Target, a DUF6985 domain-containing protein from Gammaproteobacteria: MTKSANTTTLDDPIFGKMAYKHSWYRRQSIYWWNTTGVDVQITAHAYNGEGISDQQRTAFSEYKERIEDIIKTSIPSISVYLKNTYDKFFSEEEVFNALTPRNILFMENGDWGILFDADIDIEHGIALYKEKGTFKVGPQDDFL

Starting design, a 63-residue minibinder: IEALERRIRRLTGMIREHRRLFAEAEASGAPGARKEADKLYLSIPRLERFRAQGQRELARARS

The site spans the target's strands around T43, R102, L115 and D117, its loops around H22, Y47 and I122, and its C-terminal stretch through L144. The binder meets it mainly with helix 2, including D38, L42, R46, R49 and F50, while helix 1 adds L11, M14 and F22. All structures and binding effects here come from computation, not experiment. Each step substitutes binder residues in the reference, the best design so far.

## Step 1: positions 14 and 35

M14R with K35F is predicted to impair binding. In the reference, M14 rests against the target's E123 and K35 only grazes its L144. An arginine beside a glutamate and a phenylalanine beside a leucine both sound reasonable, but the variant cannot be placed reliably on the target, so contacts offer no explanation. The reference stays.

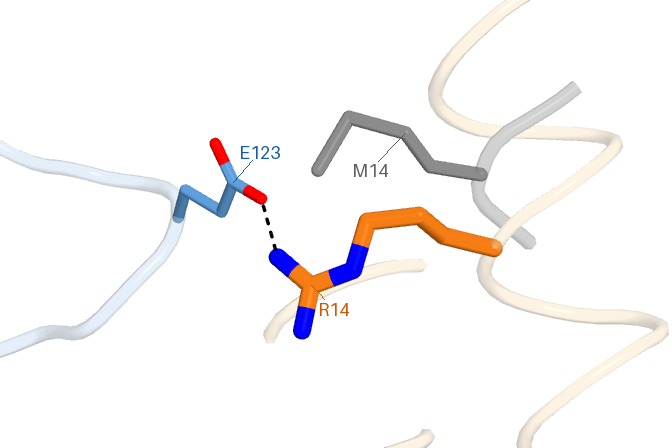
M14R near the target's E123, with the old side chain in gray, the new one in orange and target residues in blue. These views use one predicted model apiece and draw its polar contacts as dashes; the discussion ignores those that don't recur across predictions.

## Step 2: positions 35 and 38

K35Q with D38T leaves predicted binding about the same, and neither is kept. D38 hydrogen bonds to the target's H22 and H45, whereas threonine holds only H45. Q35 finds no stable partner, and the binder's F50 loses touch with target A118. A small, neutral hydrogen-bonding side chain thus seems tolerable at 38.

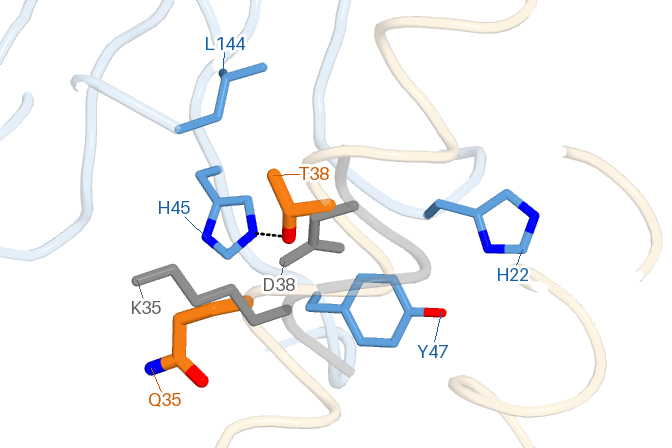
D38T and K35Q with the target's H22, H45, Y47 and L144.

## Step 3: positions 38 and 49

D38R with R49K is strongly disfavored by the calculation and is dropped. No dependable complex emerges. Arginine puts a long, positive side chain where a short acid meets the target's histidines, and lysine removes the guanidinium group that forms a salt bridge with target D117. Either could be responsible.

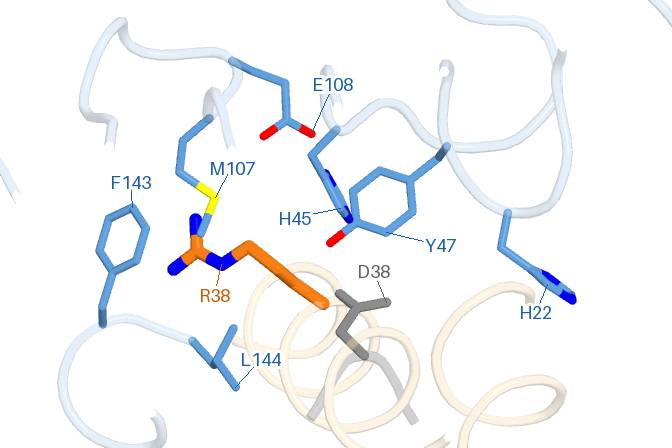
D38R among target residues including H22, H45, Y47 and L144.

## Step 4: positions 42 and 49

L42I with R49L also comes out far behind in the prediction, again without a trustworthy model of the complex. L42 lies against the target's L144, and isoleucine moves the side-chain branch closer to the backbone, which may alter that fit. Leucine at 49 cannot form a salt bridge with target D117. The starting design remains the reference.

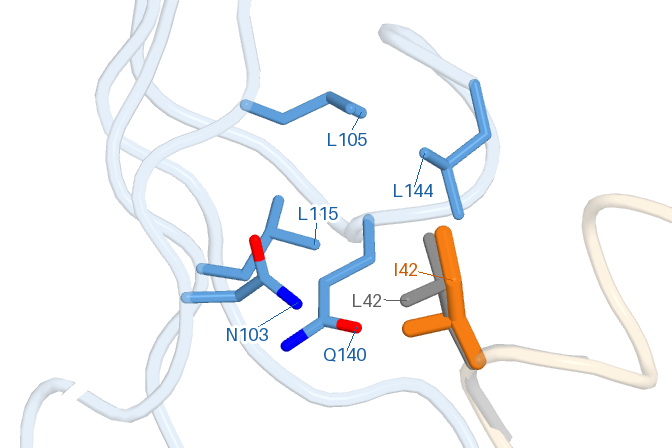
L42I, with the variant laid onto the earlier design's pose, near the target's N103, L105, L115 and L144.

## Step 5: positions 41 and 49

Y41F with R49D is predicted to weaken binding and is set aside. R49 sits near the target's positive R102, so an acid might seem a better match. Yet D49 pairs with target R27 instead, and the bridge to D117 disappears. F41 spreads from target H22 onto M1, K21, S23, Y25 and T43, while the binder's M14 leaves E123 and its D38 loses the hydrogen bond to H45. Together these changes suggest that the binder has shifted.

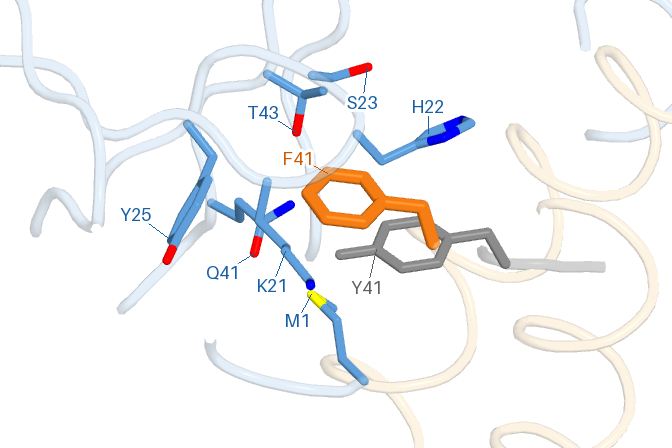
Y41F with target residues including K21, H22, S23, Y25 and T43.

## Step 6: positions 35 and 50

K35R with F50H is predicted to improve binding, and this variant becomes the reference. Where lysine only skims the target, R35 lies against its Y47 and hydrogen bonds both to that residue and to the backbone of L144. H50 keeps phenylalanine's contacts with target D117 and I122 but gives up A118 and D119. The added hydrogen bonds may help, as may a more polar ring beside an acidic patch; their shares cannot be separated.

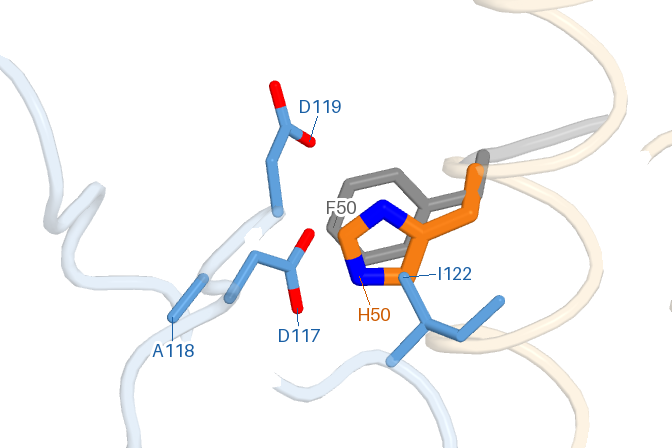
F50H beside the target's D117, A118, D119 and I122.

## Step 7: positions 35 and 42

R35Q with L42F comes out far ahead in the prediction, and both substitutions carry forward alongside H50. Leucine at 42 reaches only the target's L144, but phenylalanine also contacts T43, N103, L105 and L115. The larger ring plausibly fills a partly hydrophobic hollow that leucine leaves open.

Q35 lets go of target Y47 but keeps the hydrogen bond to the L144 backbone. The binder's R34 also gains hydrogen bonds to the backbone of target H22 and A46. The ring is an attractive explanation, although it is not tested alone.

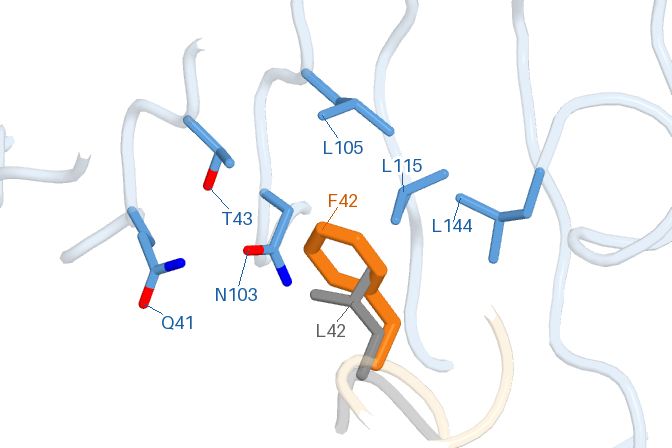
L42F among the target's Q41, T43, N103, L105, L115 and L144.

## Step 8: positions 11 and 49

The calculation strongly disfavors L11I with R49Y, so the reference holds. Isoleucine, like leucine, touches the target's I122. Tyrosine lies against target R102 and D117 but has no positive charge for the salt bridge. Farther away, the binder's R34 loses its new backbone hydrogen bonds, while its D38 gains one to target Y47. Occupying arginine's space may not be enough without its charge.

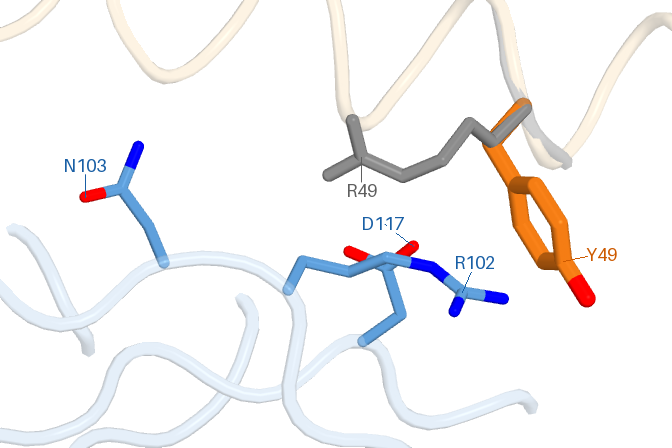
R49Y with the target's R102, N103 and D117.

## Step 9: positions 37 and 49

A37N with R49K is predicted to impair binding severely and is discarded. Asparagine, like alanine, only brushes the target's H22. K49 stays near target R102 but makes no bridge to D117, so it retains the like-charge neighbor without the compensating partner. Also lost are the binder's R10 salt bridge to target E123, its Y41 hydrogen bond to the K21 backbone, and its H50 contact with D117. Arginine's reach and geometry may matter as well as its charge.

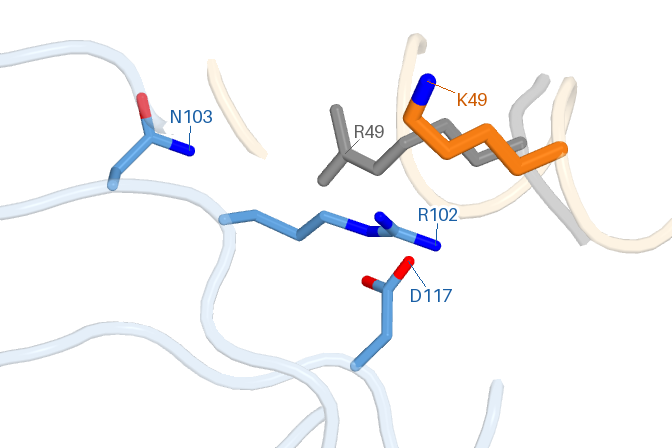
R49K with the target's R102, N103 and D117.

## Step 10: positions 42 and 47

F42I with L47K falls far behind in the prediction and is not kept. Isoleucine retains the target's L115 and L144 but no longer reaches T43, N103 or L105. K47 gains a hydrogen bond to the backbone of target E123, where leucine has only a glancing contact with I122. Meanwhile the binder's R34, Q35 and D38 each lose a hydrogen bond. The result fits the idea that the ring at 42 helps seat the whole helix.

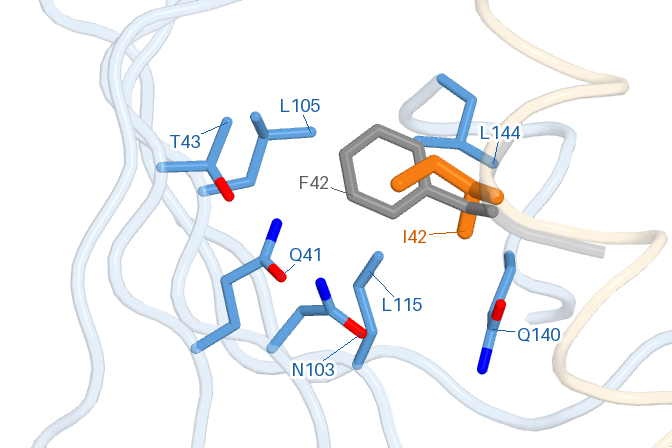
F42I among target residues including T43, N103, L105, L115 and L144.

## Step 11: positions 35 and 39

Q35K with K39R makes little difference to predicted binding, and the reference is unchanged. Lysine at 35 makes the same hydrogen bond to the target's L144 backbone as glutamine. R39 stays against target D141 but leaves L144. Both positions appear to accept more than one long, polar side chain.

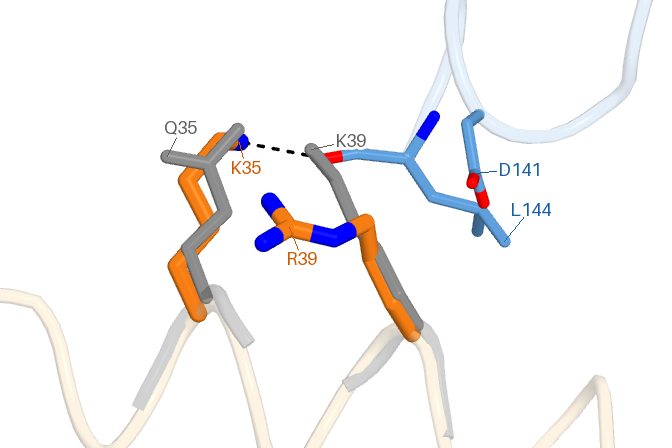
K39R and Q35K near the target's D141 and L144.

## Step 12: positions 35 and 50

Q35R with H50F comes out about level in the prediction and is not adopted. R35 keeps the hydrogen bond to the target's L144 backbone and rests against that residue. F50 regains target A118 and D119, while the binder's R46 fits less closely against Q140. With F42 present, either ring seems to serve at 50. F42 survives in both this variant and the previous one, which supports it as the likely source of the gain in step 7.

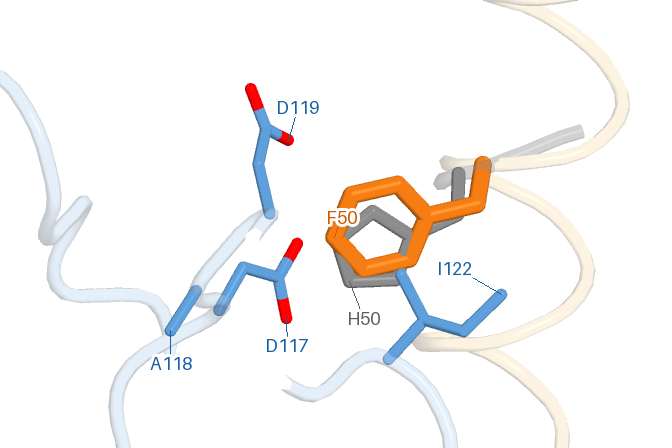
H50F beside the target's D117, A118, D119 and I122.

## Step 13: positions 11 and 37

L11A with A37L is predicted to weaken binding greatly, and the reference stands. Alanine at 11 loses leucine's hydrophobic contact with the target's I122, presumably because it is too short. L37, despite its size, makes no lasting contact with the target, and the binder's H50 slips off D117.

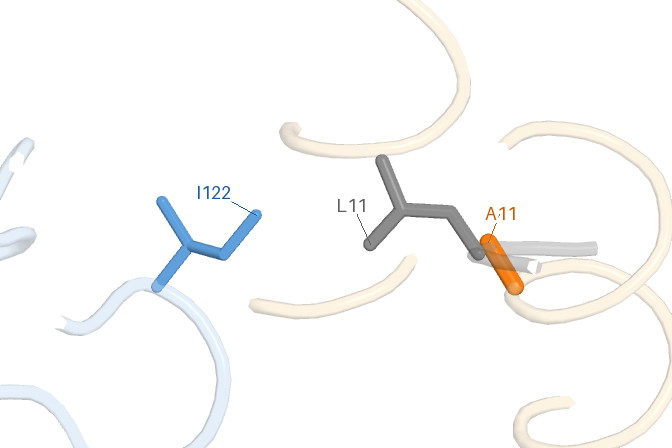
L11A near the target's I122.

## Step 14: positions 22 and 42

F22T with F42W is heavily disfavored by the calculation and goes no further. The binder's F22 lies against the target's H22, and threonine removes that aromatic surface. Tryptophan may be too large for the hollow that F42 occupies. Because the variant's placement is uncertain, neither idea can be checked against contacts.

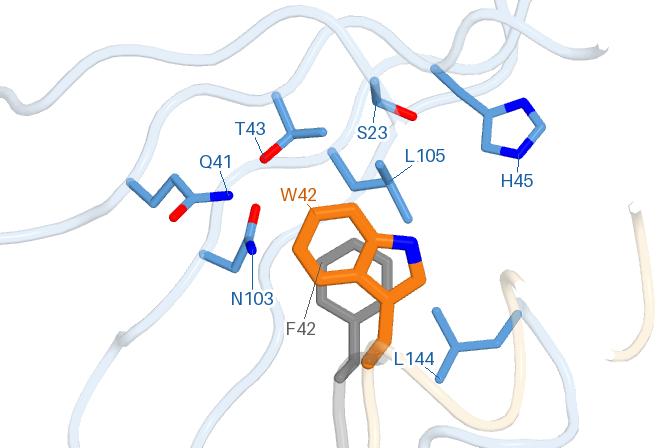
F42W among target residues including T43, H45, N103, L105 and L144.

## Step 15: positions 11 and 37

L11T with A37I ends up far behind in the prediction and is dropped. Threonine, smaller and more polar than leucine, fails to hold the target's I122. I37 does contact target H22, but the binder's hydrogen bonds from R34 to A46, D38 to H22 and Y41 to K21 disappear. Bulk at 37 may disturb these neighbors, and both new residues are beta-branched, which suits a helix poorly.

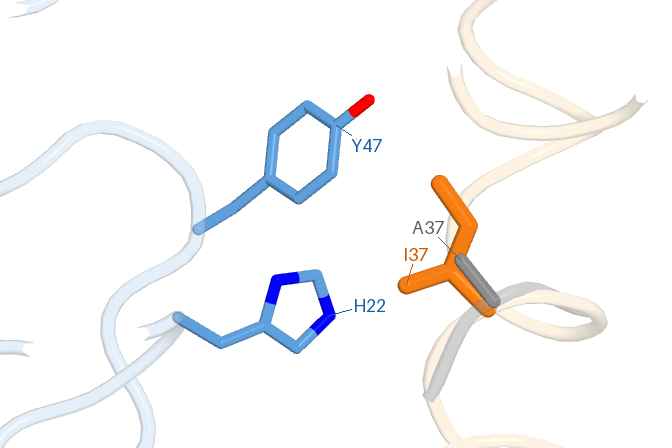
A37I near the target's H22 and Y47.

## Step 16: positions 34 and 37

R34G with A37S leaves predicted binding essentially unchanged, so the reference is retained. Glycine gives up arginine's hydrogen bonds to the backbone of target H22 and A46 and only skims Y47. Serine, like alanine, sits at the fringe of H22. The binder's D38 picks up a hydrogen bond to Y47, which may compensate. A well-connected residue such as R34 can therefore be dispensable in the model.

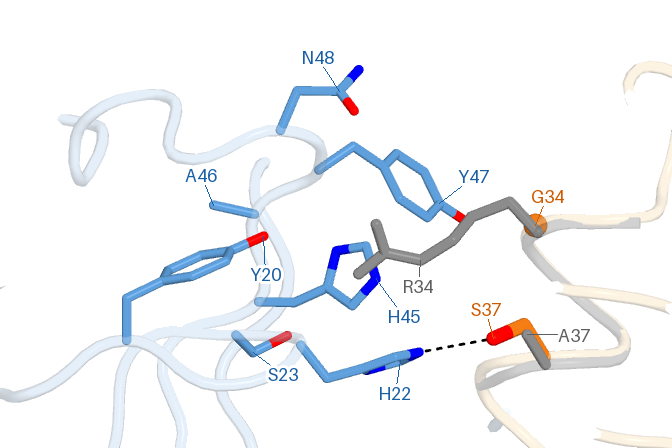
R34G and A37S with target residues including H22, H45, A46 and Y47.

## The final design

The best design overall is the one from step 7: IEALERRIRRLTGMIREHRRLFAEAEASGAPGARQEADKLYFSIPRLERHRAQGQRELARARS

It differs from the start by K35Q, L42F and F50H. It comes out far ahead of the start in the prediction, and its interface is modelled with confidence.

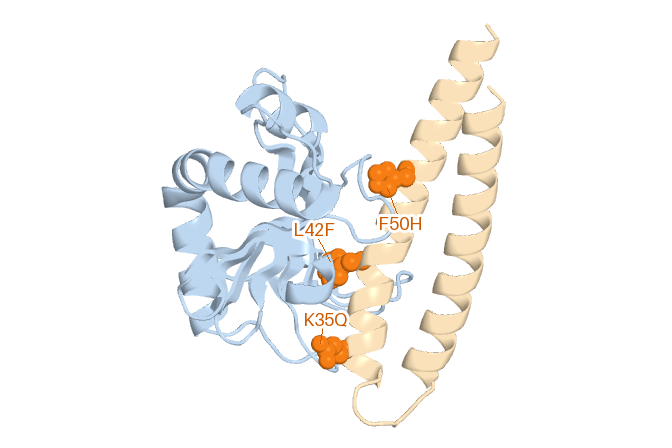
The whole final complex, with the target in pale blue, the binder in pale orange and side chains that differ from the start as orange spheres.

## What this target wants

Because substitutions come in pairs, these preferences are inferences. The predictions favor phenylalanine at binder position 42, against the target's T43, N103, L105, L115 and L144, and arginine at 49, bridging to target D117. They also favor leucine at 11 against target I122, and a short hydrogen-bonding residue at 38 beside target H45. Binder R46 contacts the target's I122–G125 loop and Q140 but is never varied, so its importance is untested.

There is more freedom at binder position 35, where glutamine, lysine and arginine can each reach the target's L144 backbone, and at 50, where histidine or phenylalanine serves. Position 39 accepts lysine or arginine, and R34 appears optional.

The calculations argue against isoleucine or tryptophan at 42, arginine at 38, and every replacement tried at 11 or 49, even lysine for arginine. At 37, beside the target's H22, they favor staying as small as alanine or serine.